The target is hemolysin from Enterococcus faecalis.

Target sequence: SNADEVENLYTQVADNEYLVQGRMLIDEFNEVFETDLHMSDVDTMAGYLITALGTIPDEGEKPSFEVGNIKLTAEEMEGTRLLVLRVHFYDEE

Starting minibinder: NLVEQLFGFEKISAREFHKIADKLEEKIKDDKEALKALKEVRRNYILAVLNALEGGEEHEKKVKKFKKKLRKALKKFQKVYEKNGFN

The two are predicted to dock like this:
Amino acid sequence: SNADEVENLYTQVADNEYLVQGRMLIDEFNEVFETDLHMSDVDTMAGYLITALGTIPDEGEKPSFEVGNIKLTAEEMEGTRLLVLRVHFYDEE
Amino acid sequence: NLVEQLFGFEKISAREFHKIADKLEEKIKDDKEALKALKEVRRNYILAVLNALEGGEEHEKKVKKFKKKLRKALKKFQKVYEKNGFN
Repeated sequence: SNADEVENLYTQVADNEYLVQGRMLIDEFNEVFETDLHMSDVDTMAGYLITALGTIPDEGEKPSFEVGNIKLTAEEMEGTRLLVLRVHFYDEE
Repeated sequence: NLVEQLFGFEKISAREFHKIADKLEEKIKDDKEALKALKEVRRNYILAVLNALEGGEEHEKKVKKFKKKLRKALKKFQKVYEKNGFN
């Protein structure tokens, strides 16, 4: 089947909370979540978060970066590769 | 010398690179110019590492690009670091 290329890029785990695969493209994330993230020289959500953090976290270390109403957390690392991000959307007041 | 150790980035792990950068950041925490220069060092290092993880011809070209930018950023950082009296 031709459907193998786009599966399980994200999973909702709570009302405003998702687990997102690091390989998800920034453009795909923006389309799905109606956001406007951008960063020069970076294509994936893993790349976005690691570059925004300015450091590559150790496994088990779960640093976060906030942009607008979005909190991105480095949820799962394998070596130096960020496999899964935790994404939380805050309500506006 | 911590700055000289960063020029050896090809011979140390990412963990070691970031530990050295963190120590330098603490020393320069009140110097906006030095902090900005170090931020550019970190950015180019990370972009080189991220492309190295992917492999393939296009990513290898980007690795070379960002390593070149990293060396330039390190030279700039070193100049600012020494001008402001840090060691």

All structures and changes in binding described here are computed predictions, unconfirmed by measurement.

The p.Arg43Gln substitution in the binder's third helix is predicted to hurt binding. Arg43 forms a salt bridge with target Asp41 and a hydrogen bond to the backbone of target Ser40, whereas the shorter, uncharged glutamine finds no lasting partner. A new salt bridge between binder Lys62 and target Asp43 apparently fails to compensate. The starting sequence remains the working design.

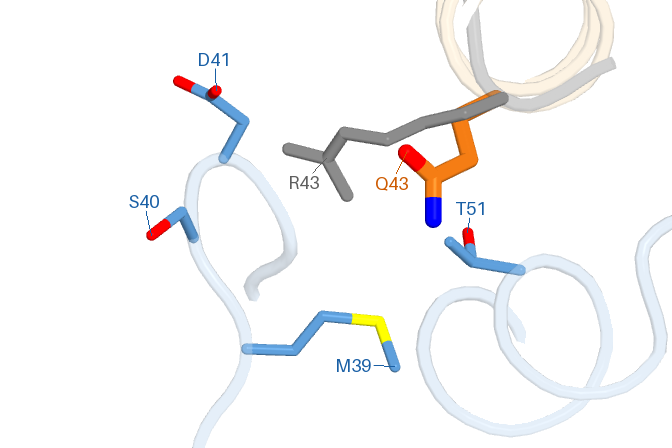
The p.Arg43Gln site, with the old side chain in gray, the new one in orange, and target Met39, Ser40, Asp41 and Thr51 in blue. Dashes in these pictures mark polar contacts in a single prediction; a bond that most other predictions lack is treated as absent in the text.

Judged against the working design, the p.Arg42Glu mutant has a looser predicted hold on the target. Arg42, also in helix 3, rests against target Gly54, which glutamate only grazes. Reduced packing or the reversed charge may be responsible.

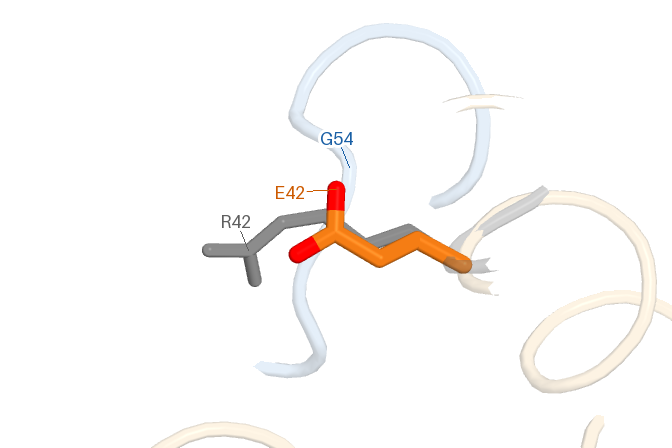
The p.Arg42Glu site beside target Gly54.

Within binder helix 3, p.Ile46His strongly disfavors predicted binding. Ile46 nestles among target Ile50, Thr51, Gly54 and Thr55, but the histidine mutant cannot be placed reliably on the target. A polar ring probably suits this patch less well than a branched hydrocarbon does.

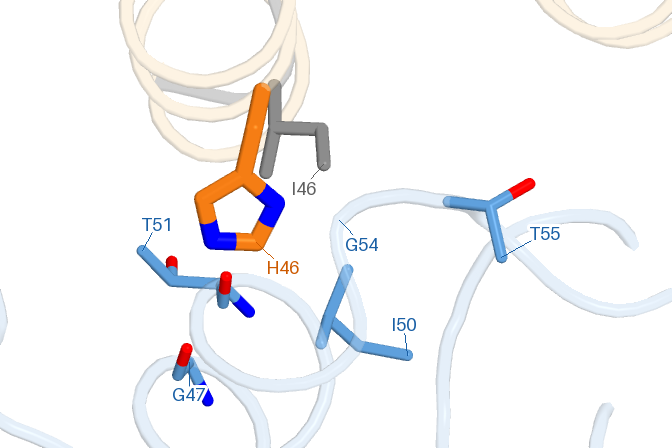
The p.Ile46His mutant laid onto the earlier pose, with target Gly47, Ile50, Thr51, Gly54 and Thr55.

With p.Glu54Leu, the binder is expected to hold the target far less firmly. Glu54, in the loop after helix 3, pairs its negative charge with target Arg81. Leucine makes no stable contact, and neighboring binder Leu53 also loses its packing against Arg81.

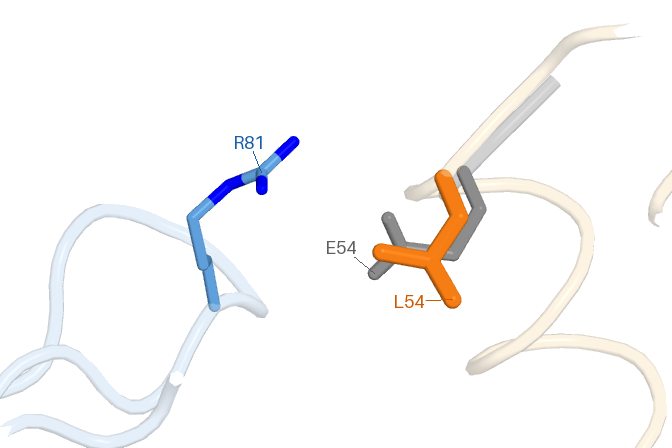
The p.Glu54Leu site with target Arg81.

Incorporating p.Ile46Leu is predicted to reduce affinity sharply. Isoleucine's fit against target Ile50, Thr51, Gly54 and Thr55 gives way to an uncertain binding arrangement. Leucine has the same size and similar hydrophobicity but branches farther from the backbone, which suggests that shape matters here.

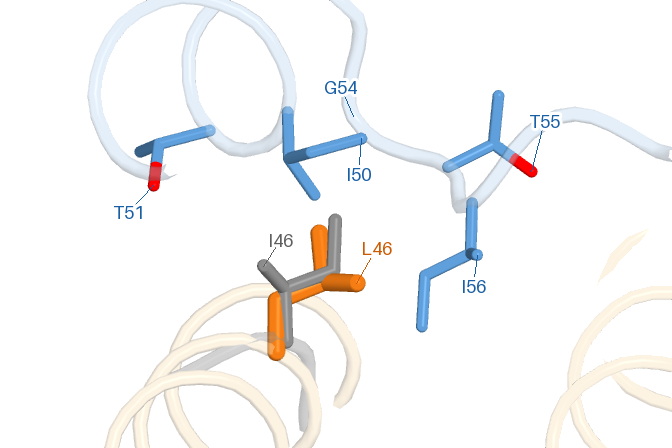
The p.Ile46Leu site with target Ile50, Thr51, Gly54, Thr55 and Ile56.

The p.Ile46Glu substitution severely hurts computed binding. No dependable pose emerges, so there are no new contacts to compare with those of isoleucine. Burying a carboxylate beside target Ile50 would plausibly cost more in lost hydration than it returns.

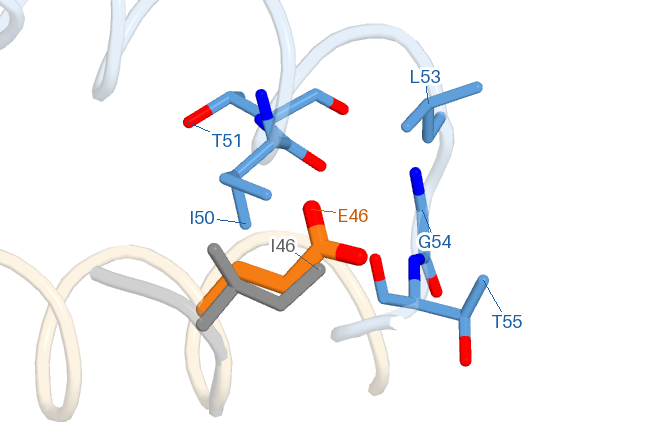
The p.Ile46Glu mutant laid onto the earlier pose, with target Ile50, Thr51, Leu53, Gly54 and Thr55.

Compared with the working design, the p.His18Arg mutant has a firmer predicted hold. His18, in binder helix 2, lies against target Thr55 and Ile56 and hydrogen-bonds to the Ile56 backbone. Arginine gives up the packing on Ile56, keeps the other interactions and adds a salt bridge to target Glu61. Its reach and positive charge probably account for the gain, and this mutant becomes the working design.

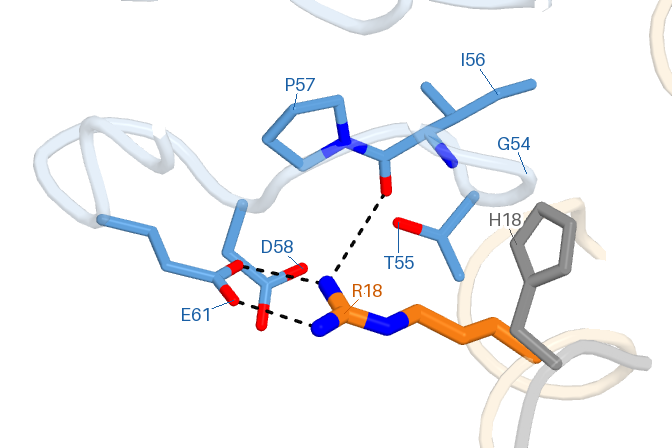
The p.His18Arg site with target Gly54 through Asp58 and Glu61.

Within binder helix 1, p.Gly8Lys has a roughly neutral influence on predicted binding. Neither glycine nor lysine engages the target consistently, as befits a position outside the interface. The substitution is not carried forward.

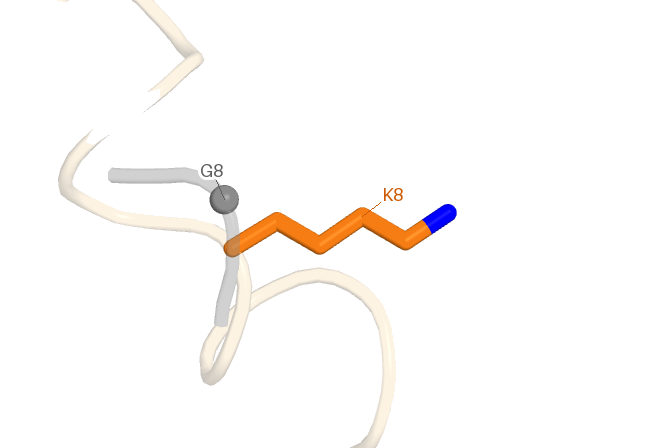
The p.Gly8Lys site, with no target residue near enough to be drawn.

With p.Arg42Gln, the modelled binder holds the target much less firmly. In the working design, Arg42 only brushes target Gly54 and Thr55, and glutamine still brushes Gly54, so the local contacts hardly explain so large a loss. Binder Leu53 also stops packing against target Arg81, which may indicate an indirect effect.

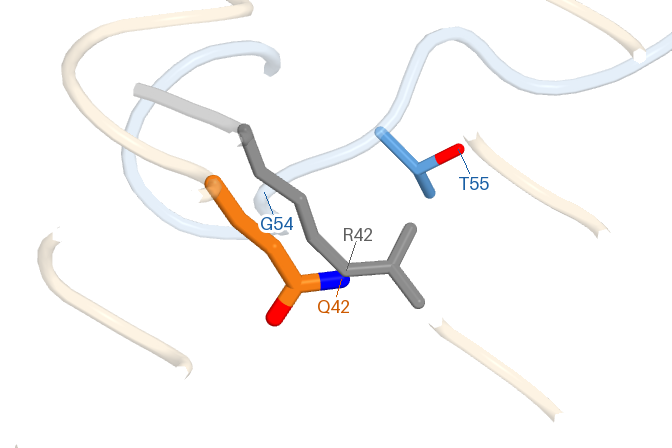
The p.Arg42Gln site with target Gly54 and Thr55.

Incorporating p.Glu54Leu, this time alongside binder Arg18, is expected to reduce affinity greatly. The salt bridge to target Arg81 again disappears, and leucine supplies nothing in its place. No other contact is lost, which points to the charge pair itself as important.

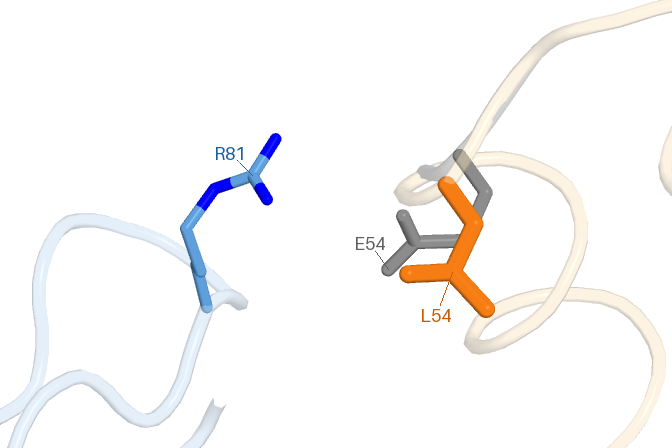
The p.Glu54Leu site in the Arg18 binder, with target Arg81.

The p.Leu50Lys substitution in helix 3 is predicted to hurt binding badly. Binder Leu50 covers Gly47 and Ile50 on a target helix, while the lysine mutant has no well-defined placement. This nonpolar surface probably offers little to offset the burial of a charge.

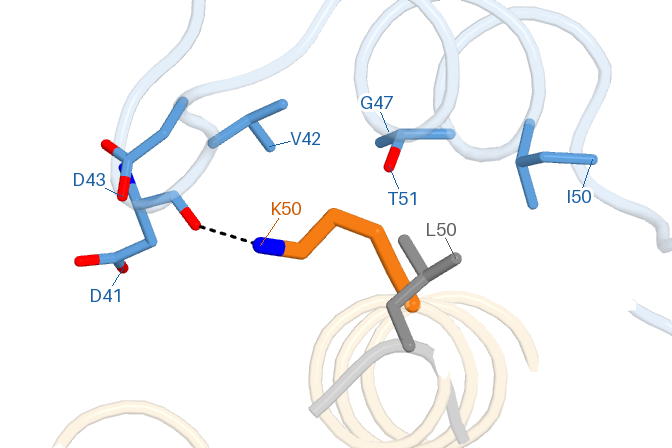
The p.Leu50Lys site with target Asp41, Val42, Asp43, Gly47, Ile50 and Thr51.

Judged against the working design, the p.Asp22Ile mutant's computed hold is far looser. Neither side chain at this helix 2 position keeps contact with the target, so the contacts leave the result unexplained. Asp22 might help support the binder's own conformation.

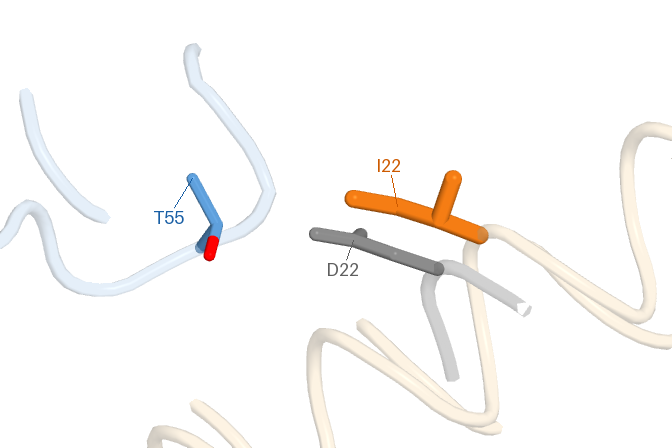
The p.Asp22Ile site with target Thr55.

At the end of binder helix 3, p.Leu53Gln favors predicted binding. Leu53 leans on target Thr80 and Arg81 and makes a backbone hydrogen bond to Arg81. Glutamine preserves the interactions with Arg81 and exchanges packing on Thr80 for a hydrogen bond, while binder Val49 gains packing against that threonine. An amide seems well suited to this polar part of the target. The substitution joins p.His18Arg in the working design.

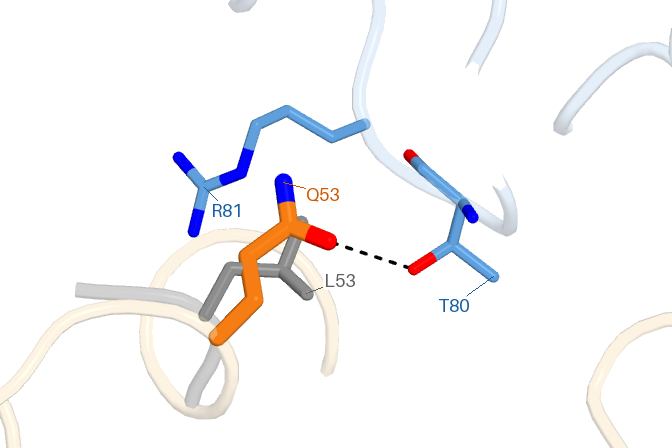
The p.Leu53Gln site with target Thr80 and Arg81.

With p.Ile46Thr, the binder is predicted to hold the target less firmly. Ile46 now contacts target Ile50, Gly54 and Thr55, of which threonine retains only Ile50. Threonine shares isoleucine's branching next to the backbone, which may help preserve a defined pose, but it is smaller and more polar and covers less of the patch.

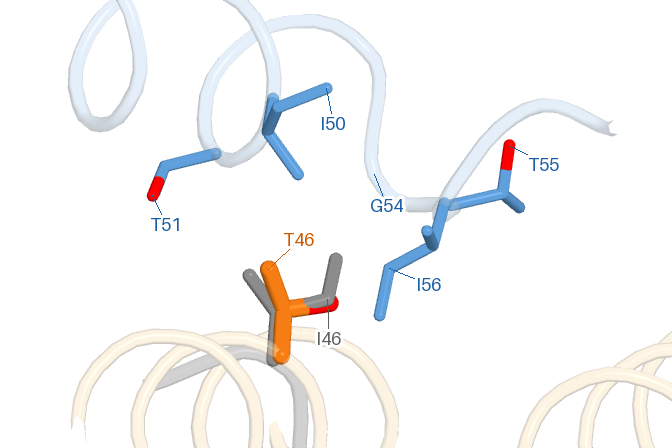
The p.Ile46Thr site with target Ile50, Thr51, Gly54, Thr55 and Ile56.

Incorporating p.Glu54Ile reduces computed affinity. Isoleucine forfeits the salt bridge to target Arg81 and makes no persistent contact of its own. Binder Gln53 gains a hydrogen bond to the backbone of target Thr80, but binder Val49 loses its packing on that residue. As with leucine, the missing charge is the likely cause.

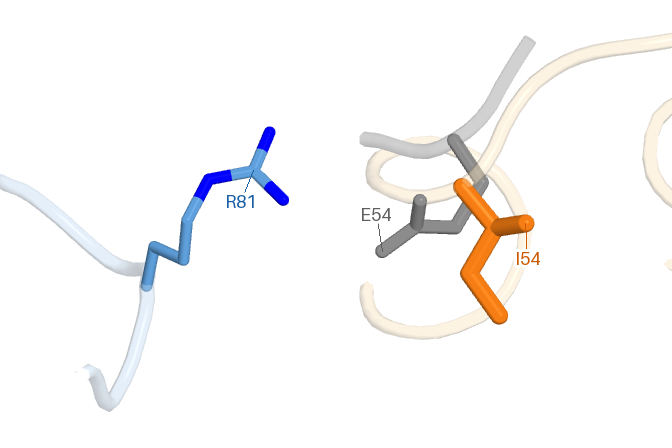
The p.Glu54Ile site with target Arg81.

The p.Arg15Gln substitution in helix 2 is about neutral for predicted binding. Although Arg15 forms a salt bridge with target Asp58 in the starting complex, it only skims that residue in the working design, as does glutamine. There seems to be little left to lose, and Arg15 is retained.

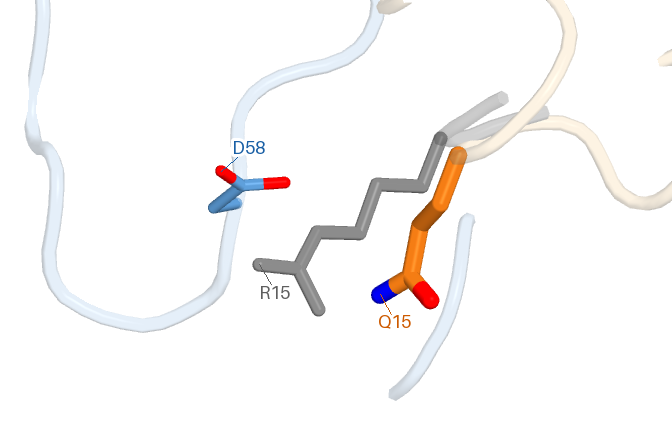
The p.Arg15Gln site with target Asp58.

Relative to the working design, the p.Leu50Phe mutant's modelled hold is looser. Leucine sits against target Ile50, whereas the larger ring lies on target Ala46 and Gly47. Binder Arg43 and Gln53 gain packing on target Thr51 and Thr80, respectively, and binder Val49 loses its contact with Thr80. The added bulk appears to rearrange the interface without improving the fit.

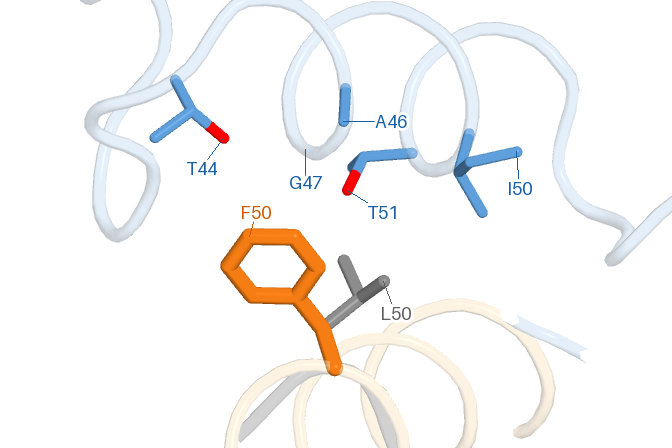
The p.Leu50Phe site with target Thr44, Ala46, Gly47, Ile50 and Thr51.

The best design overall is p.His18Arg + p.Leu53Gln. It is predicted to bind far better than the starting minibinder, and its interface is modelled with confidence.

Final sequence: NLVEQLFGFEKISAREFRKIADKLEEKIKDDKEALKALKEVRRNYILAVLNAQEGGEEHEKKVKKFKKKLRKALKKFQKVYEKNGFN

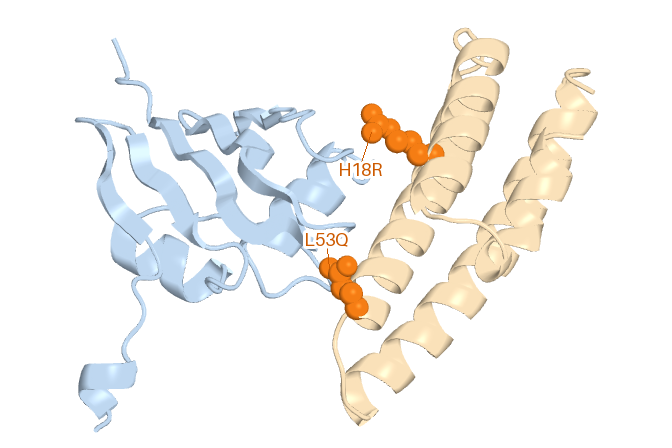
The final complex, with the target in pale blue, the binder in pale orange and the side chains of p.His18Arg + p.Leu53Gln as orange spheres.

For this target, the predictions favor a closely fitted aliphatic center on binder helix 3: isoleucine at position 46 against target Ile50, Gly54 and Thr55, and leucine at position 50 against target Ile50. Around that center they favor matched polar side chains, with binder Arg18 reaching target Glu61, binder Arg43 pairing with target Asp41, binder Gln53 hydrogen-bonding to target Thr80, and binder Glu54 pairing with target Arg81. Binder Leu47, Lys65 and Phe66 also meet target Asp41, and binder Val49 meets target Ile56 and Thr80, although alternatives at these positions are untested.

The predictions argue against introducing charge or altering shape at binder positions 46 and 50, even conservatively, and against removing the charges at positions 43 and 54. They also favor keeping binder Arg42 and Asp22, whose replacement is costly despite little or no direct contact with the target.